Researcher: The target is a globin domain-containing protein from Sulfurimonadaceae.

Target sequence: MIPEEHFKNLQKSAPKVAENIHEITERTFTLLFDAHPELKVLFKDVSREYPREFGSAVLALSSLIDRPDKLQLFAVKFKAMHPSVSPEAFGFMFEALLRAMKQVMGLKALPKAINAWDAAITHFREHYL

Starting nanobody, numbered sequentially along the chain: QVQLQESGGGLVQPGGSLRLSCAASGSIEDIFEMGWYRQVPGKERELVATIFIAFGISFADSARGRFTISRGNAKNTVYLQMNNLKPEDTAVYYCWSGDFFDFFPKTWGQGTQVTVSS

Co-folded model of the target and the binder:
Amino acid sequence: MIPEEHFKNLQKSAPKVAENIHEITERTFTLLFDAHPELKVLFKDVSREYPREFGSAVLALSSLIDRPDKLQLFAVKFKAMHPSVSPEAFGFMFEALLRAMKQVMGLKALPKAINAWDAAITHFREHYL
Amino acid sequence: QVQLQESGGGLVQPGGSLRLSCAASGSIEDIFEMGWYRQVPGKERELVATIFIAFGISFADSARGRFTISRGNAKNTVYLQMNNLKPEDTAVYYCWSGDFFDFFPKTWGQGTQVTVSS
Repeated sequence: MIPEEHFKNLQKSAPKVAENIHEITERTFTLLFDAHPELKVLFKDVSREYPREFGSAVLALSSLIDRPDKLQLFAVKFKAMHPSVSPEAFGFMFEALLRAMKQVMGLKALPKAINAWDAAITHFREHYL
Repeated sequence: QVQLQESGGGLVQPGGSLRLSCAASGSIEDIFEMGWYRQVPGKERELVATIFIAFGISFADSARGRFTISRGNAKNTVYLQMNNLKPEDTAVYYCWSGDFFDFFPKTWGQGTQVTVSS
């Protein structure tokens, strides 16, 4: 479980992230593949709906982070979206996601919100992926 | 199990409007996203609009702002408001829903026919 302060800030920020989720997703993969072009091959097997599905998954994470039983099943489905993506590559992908949130939301990306998303993503990656 | 019931299709003249409804029943607590696809005969289904149920945040632009998706007060019904309809909007419109564990459409409705002609 993540700290209560982070959970509250995650919940407060999730609607604003949702409003921007498609642009955040596009920026995430731009940043990821600019920094790590070798990782493109790991995403060759994703569905054609993948950009929408990834955005939905990010938002679902914010709703499930305090539900360990549901988060376990979610992790199985999340890994199935990226069948060739390694644990290390997930780390780079989530780093790019956090950078994309900051870039797309600009000054609206309060440090408390970014720290909360970082905490949720870290918890998910370390305990479920 | 989630069941979806569409309604609101029909015949309309160009420039007219229709409002499609989709009501979800059954195990609705896990519904995360709902939306609409449409299918013109001989073509692949096309995503029309989606809505994240918990946030009420919607995405629709296959019709350049003529279509708006919204949710009802009970969070288990979604509406597609279709304005300024054109003959190319003629299709079968399918409601769909997805839960937190399946990020692509999991449950489909039976479809409702929308026909736009003189």

Modeller: All the structures and binding outcomes here are computational estimates, and none has been measured.

Researcher: Could swapping F to V at position 101, in the binder's CDR3, cost it some of its grip?

Modeller: No, the predicted grip tightens, and this candidate becomes the running best. F101 lies against the target's K70 and L73, while valine keeps only L73. A small hydrophobic group seems sufficient here, though the contacts don't explain the gain.

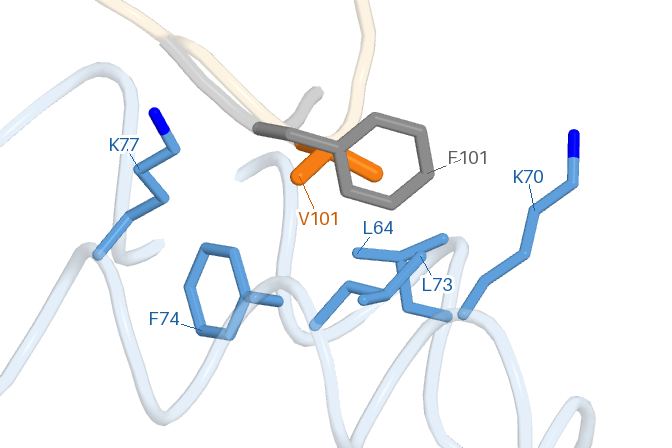
F to V at position 101 near the target's K70 and L73, with the old side chain gray, the new one orange and target residues blue. Only one of the repeated predictions is pictured each time, with dashes for its possible hydrogen bonds; the discussion ignores those that don't recur across predictions.

Researcher: Tell me whether F to I at position 55, in CDR2, gains or loses affinity.

Modeller: It loses a great deal of predicted affinity, so F55 stays. The ring covers the target's A14, P15, A18 and L59, whereas isoleucine only grazes A14. The binder's L47 picks up the target's R52, but hydrophobicity alone apparently cannot replace a broad ring on this patch.

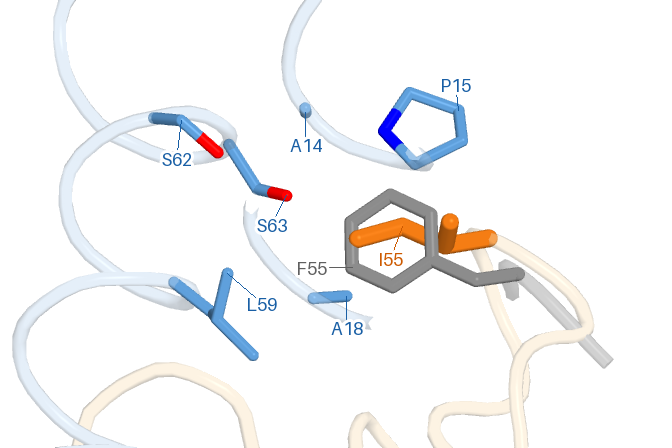
F to I at position 55, with the target's A14, P15, A18 and L59.

Researcher: Is a candidate with F to V at position 32, in CDR1, and F to D at position 52, in CDR2, stronger or weaker than the running best?

Modeller: Far weaker in the prediction, and both swaps are dropped. The two rings rest on the target's S56 and L59, with F32 also reaching A60. Without them, the binder has no reliable placement. Shrinking one side chain and charging the other may spoil the packing, but their effects can't be separated.

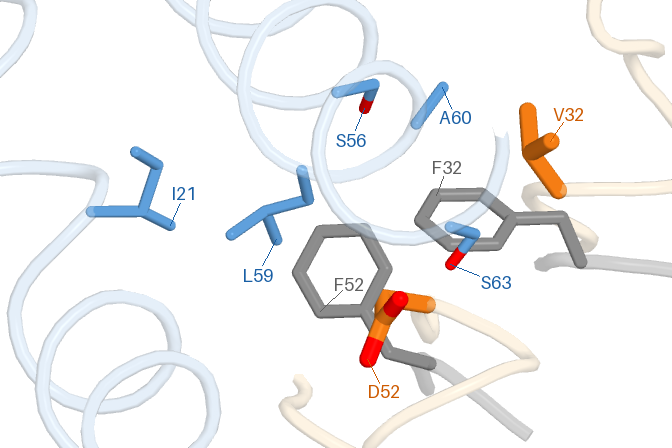
F to V at position 32 and F to D at position 52, with the target's I21, S56, L59 and A60.

Researcher: Would you expect F to E at position 55 to help the binder engage the target?

Modeller: No, it should greatly hinder engagement. Glutamate leaves the ring's patch and merely brushes the target's S63. The binder's I57 also loses the target's A18 and E19, and its F59 shifts from I21 to A18. A charge probably suits this nonpolar site poorly.

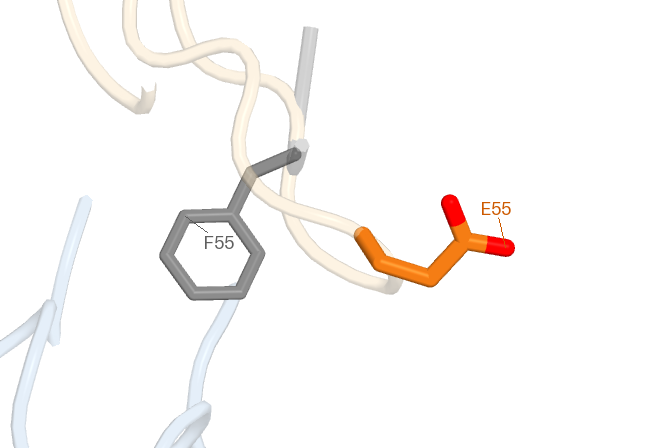
F to E at position 55, with the old binder laid onto the new pose.

Researcher: Would F to W at position 59, in CDR2, hurt the grip?

Modeller: Yes, predicted binding weakens, so F59 stays. Phenylalanine touches the target's I21 and H22, while tryptophan keeps only H22, leaving I21 to the binder's F52. The larger ring may fit less neatly.

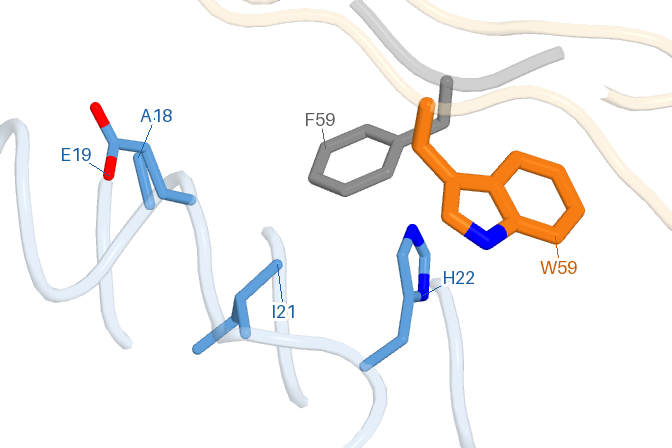
F to W at position 59, with the target's I21 and H22.

Researcher: Does F to Y at position 59, together with F to L at position 103 in CDR3, enhance binding?

Modeller: No, it reduces predicted binding, and neither is kept. Tyrosine, like tryptophan, holds the target's H22 but loses I21. Leucine at 103 keeps the target's A57 and F74 and adds A60, but gives up E53, S56 and M81. Either loss could be responsible.

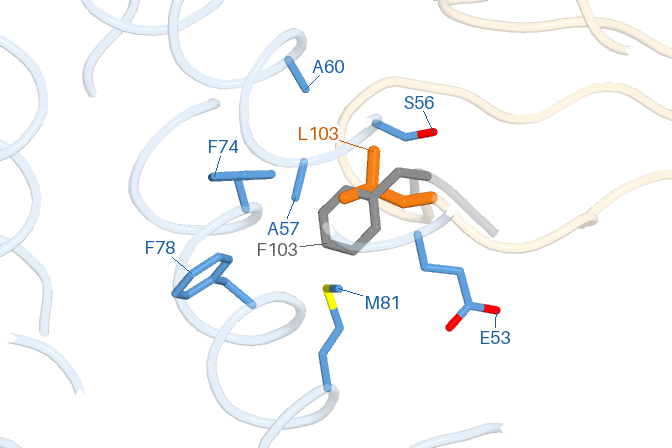
F to L at position 103, with the target's E53, S56, A57, A60, F74 and M81.

Researcher: Could F to L at position 32 loosen the binder's hold?

Modeller: No, the modelled hold is much tighter, making this the running best. Leucine keeps the target's S56 and relinquishes L59 and A60. Meanwhile the binder's F52 gains the target's I21 and its F100 gains A60, although F55 loses L59. Removing bulk may let these neighbours settle better.

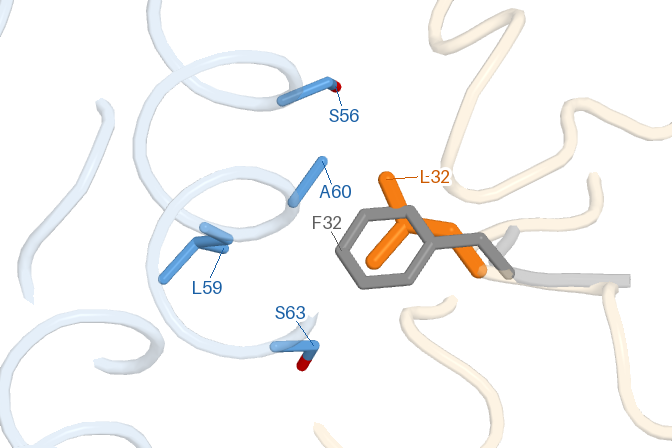
F to L at position 32, with the target's S56, L59 and A60.

Researcher: Does A to F at position 54, in CDR2, gain or lose affinity?

Modeller: Predicted affinity falls sharply, so alanine stays. Neither side chain makes lasting contact with the target. The binder's F103 loses the target's F78, but that hardly explains so large a drop.

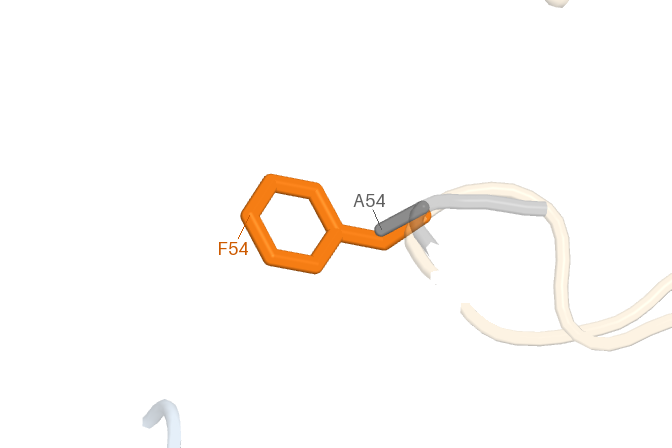
A to F at position 54 of the binder.

Researcher: Is I to K at position 53, also in CDR2, stronger or weaker than the running best?

Modeller: Much weaker by prediction, and it is discarded. I53 has no persistent target contact, yet with lysine no dependable complex emerges. Isoleucine might support the loop's shape, but the contacts can't tell us.

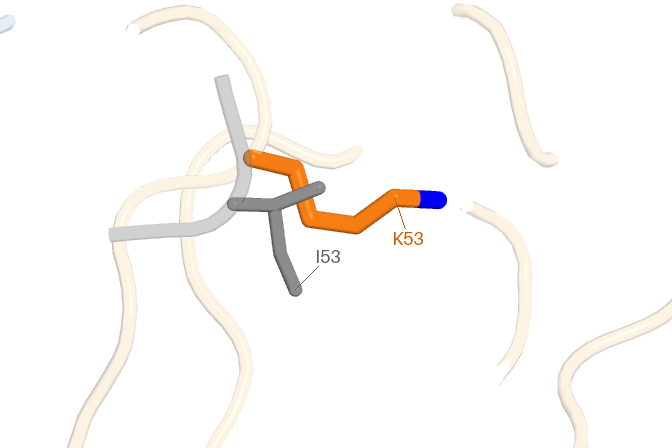
I to K at position 53 of the binder.

Researcher: Would you expect I to L at position 31, in CDR1, plus F to L at position 100, in CDR3, to help?

Modeller: Yes, they should help, and both join the running best. Position 31 has no steady contact before or after. L100 covers the target's A60, S63 and L64 just as the ring does, and the binder's D30 gains a salt bridge to the target's R67. That bridge may contribute, but neither swap can take the credit alone.

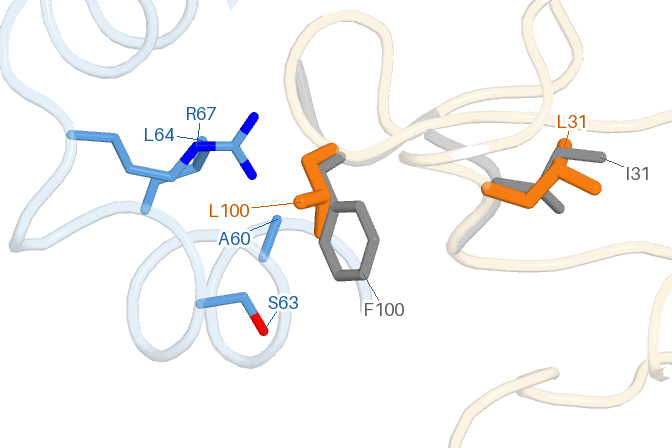
F to L at position 100 and I to L at position 31, with the target's A60, S63, L64 and R67.

Researcher: Would L to Y at position 32 with L to I at position 100 hurt the grip?

Modeller: Yes, it is predicted to weaken greatly, so both leucines stay. Tyrosine trades the target's S56 for L59 and A60, hydrogen bonding to the A60 backbone. Isoleucine keeps A60 and L64 but loses S63. New contacts elsewhere, with the target's E49, K77 and M81, don't rescue it. Renewed bulk at 32 or branching near the backbone at 100 could be the problem.

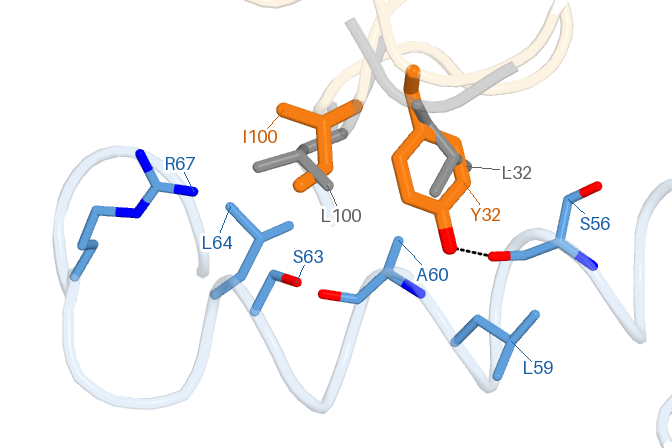
L to I at position 100 and L to Y at position 32, with the target's S56, L59, A60, S63 and L64.

Researcher: Does D to S at position 30, in CDR1, enhance binding?

Modeller: No, computed binding drops steeply, and D30 stays. Aspartate forms salt bridges with the target's R67 and K70, while neutral serine holds neither. Those positive side chains appear to need a negative partner.

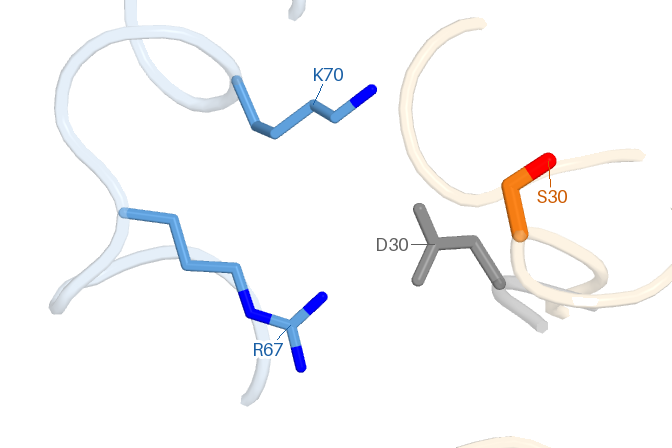
D to S at position 30, with the target's R67 and K70.

Researcher: Could F to P at position 103 cost some grip?

Modeller: Yes, the predicted grip loosens, so F103 stays. Proline retains the target's S56, A57 and F74 but misses K77, F78 and M81. The binder's D102 and F104 pack against K77 and M81 instead, yet apparently can't make up for the ring's reach.

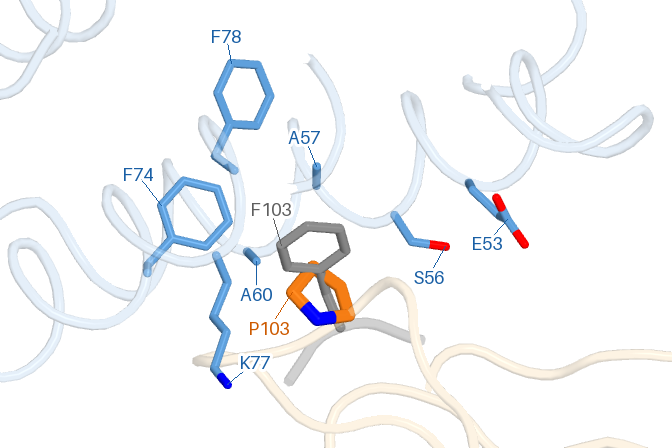
F to P at position 103, with the target's S56, A57, F74, K77 and F78.

Researcher: Tell me whether F to D at position 55 gains or loses affinity.

Modeller: It loses affinity in the model and is set aside. Aspartate abandons the target's A14, P15 and A18, and the binder's I57 and F59 shift to other partners. As with isoleucine and glutamate, the missing ring is the likely cause.

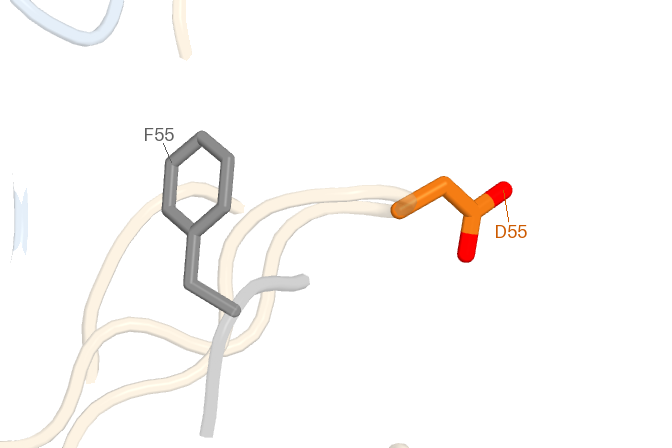
F to D at position 55, with the old binder laid onto the new pose.

Researcher: Is D to Q at position 102, in CDR3, stronger or weaker than the running best?

Modeller: Far weaker, as predicted binding goes, so D102 stays. Glutamine still touches the target's K77 but cannot keep the salt bridge. The binder's K106 also ends up near the target's like-charged R52, and its F55 and F103 lose some packing. The negative charge seems to matter beyond mere contact.

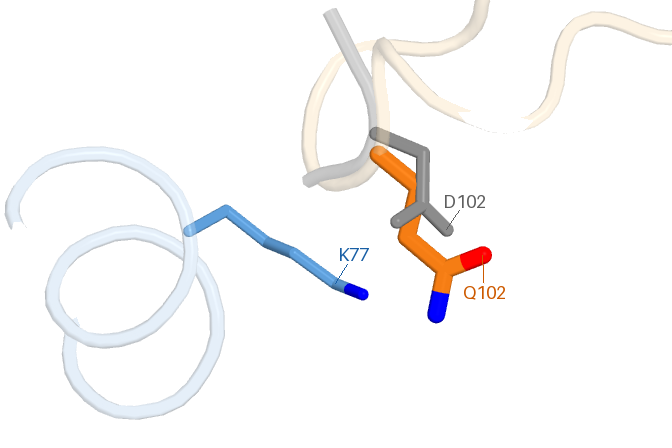
D to Q at position 102, with the target's K77.

Researcher: Would you expect G to A at position 56, in CDR2, to help?

Modeller: No, predicted engagement is about the same, and the running best keeps glycine. Neither residue steadily touches the target, though the binder's I57 gains the target's P15. The added methyl seems tolerated.

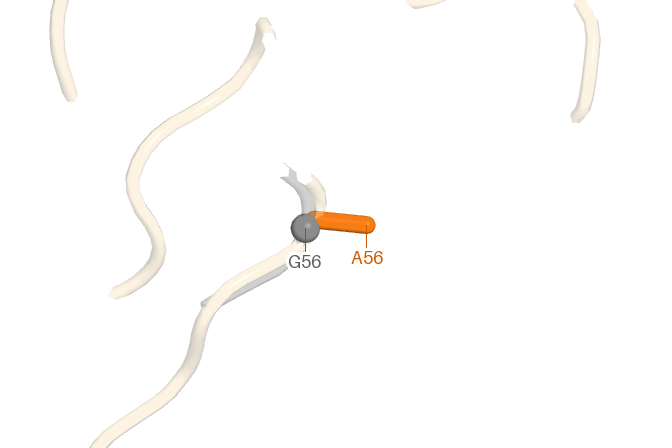
G to A at position 56 of the binder.

Researcher: Would E to T at position 33, in CDR1, hurt the grip?

Modeller: Yes, modelled binding is much weaker, so E33 stays. Glutamate makes a salt bridge to the target's R52 and a hydrogen bond to S56. Shorter, uncharged threonine makes neither, and the binder's L32, F52 and I57 also lose packing. E33 may therefore help position both CDR1 and CDR2.

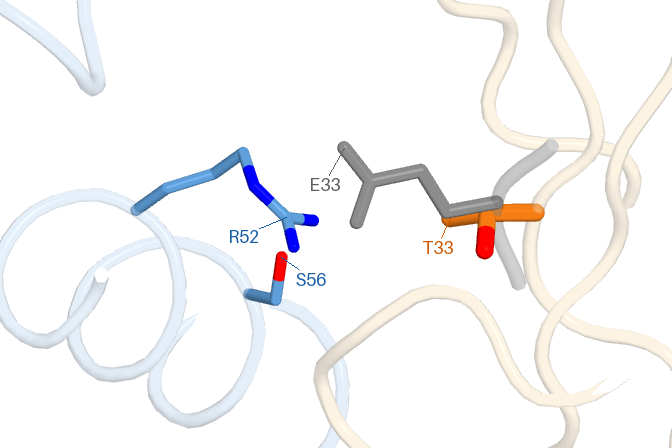
E to T at position 33, with the target's R52 and S56.

Researcher: Does L to M at position 100, with F to L at position 103, enhance binding?

Modeller: No, predicted binding is reduced, and both are dropped. Methionine keeps the target's A60, S63 and L64, but leucine at 103 holds only A57 and F74. The binder's K106 gains a salt bridge to the target's E53 while approaching the repelling R52. The lost ring is a plausible cause, given the proline result, though this pair doesn't isolate it.

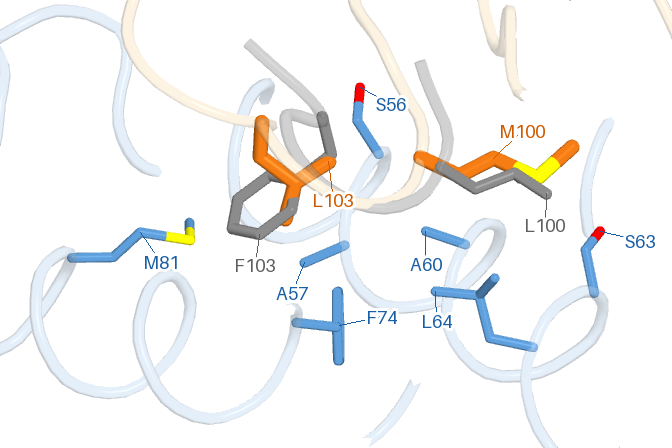
F to L at position 103 and L to M at position 100, with the target's A57, A60, S63, L64 and F74.

Researcher: Which design comes out best overall?

Modeller: The one carrying I to L at position 31, F to L at positions 32 and 100, and F to V at position 101. It is predicted to bind far better than the start, with a confidently modelled interface.

Final sequence: QVQLQESGGGLVQPGGSLRLSCAASGSIEDLLEMGWYRQVPGKERELVATIFIAFGISFADSARGRFTISRGNAKNTVYLQMNNLKPEDTAVYYCWSGDLVDFFPKTWGQGTQVTVSS

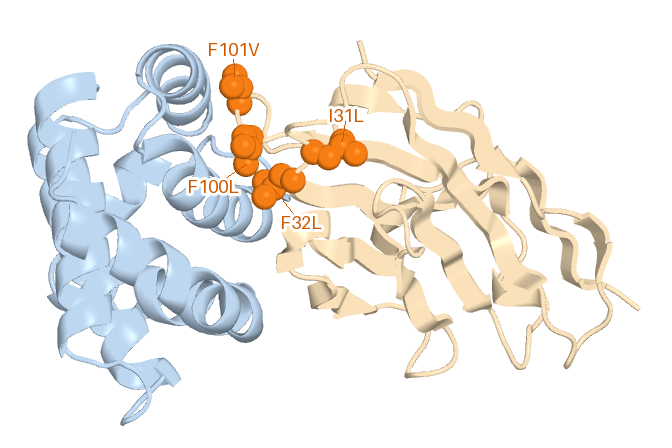
The final complex, with the target pale blue, the binder pale orange and side chains that differ from the start as orange spheres.

Researcher: What does this target want from a binder?

Modeller: The predictions favor acidic side chains facing its positive ones: binder D30 against R67 and K70, E33 against R52, and D102 against K77. Neutral replacements cost heavily at each. The framework's E44 also pairs with the target's R48, though no candidate tests it.

They favor phenylalanine at binder position 55, over the target's A14, P15 and A18; at 59, against I21 and H22; and at 103, reaching F74, F78 and M81. The binder's F52 packs against I21, S56 and L59, but is never swapped alone. Smaller hydrophobic side chains are preferred at 32 and 101, and leucine serves at 100.

They argue against charge at 55, larger rings at 59, lysine at 53 and phenylalanine at 54. Those last two show that even positions without steady target contact can be costly to change.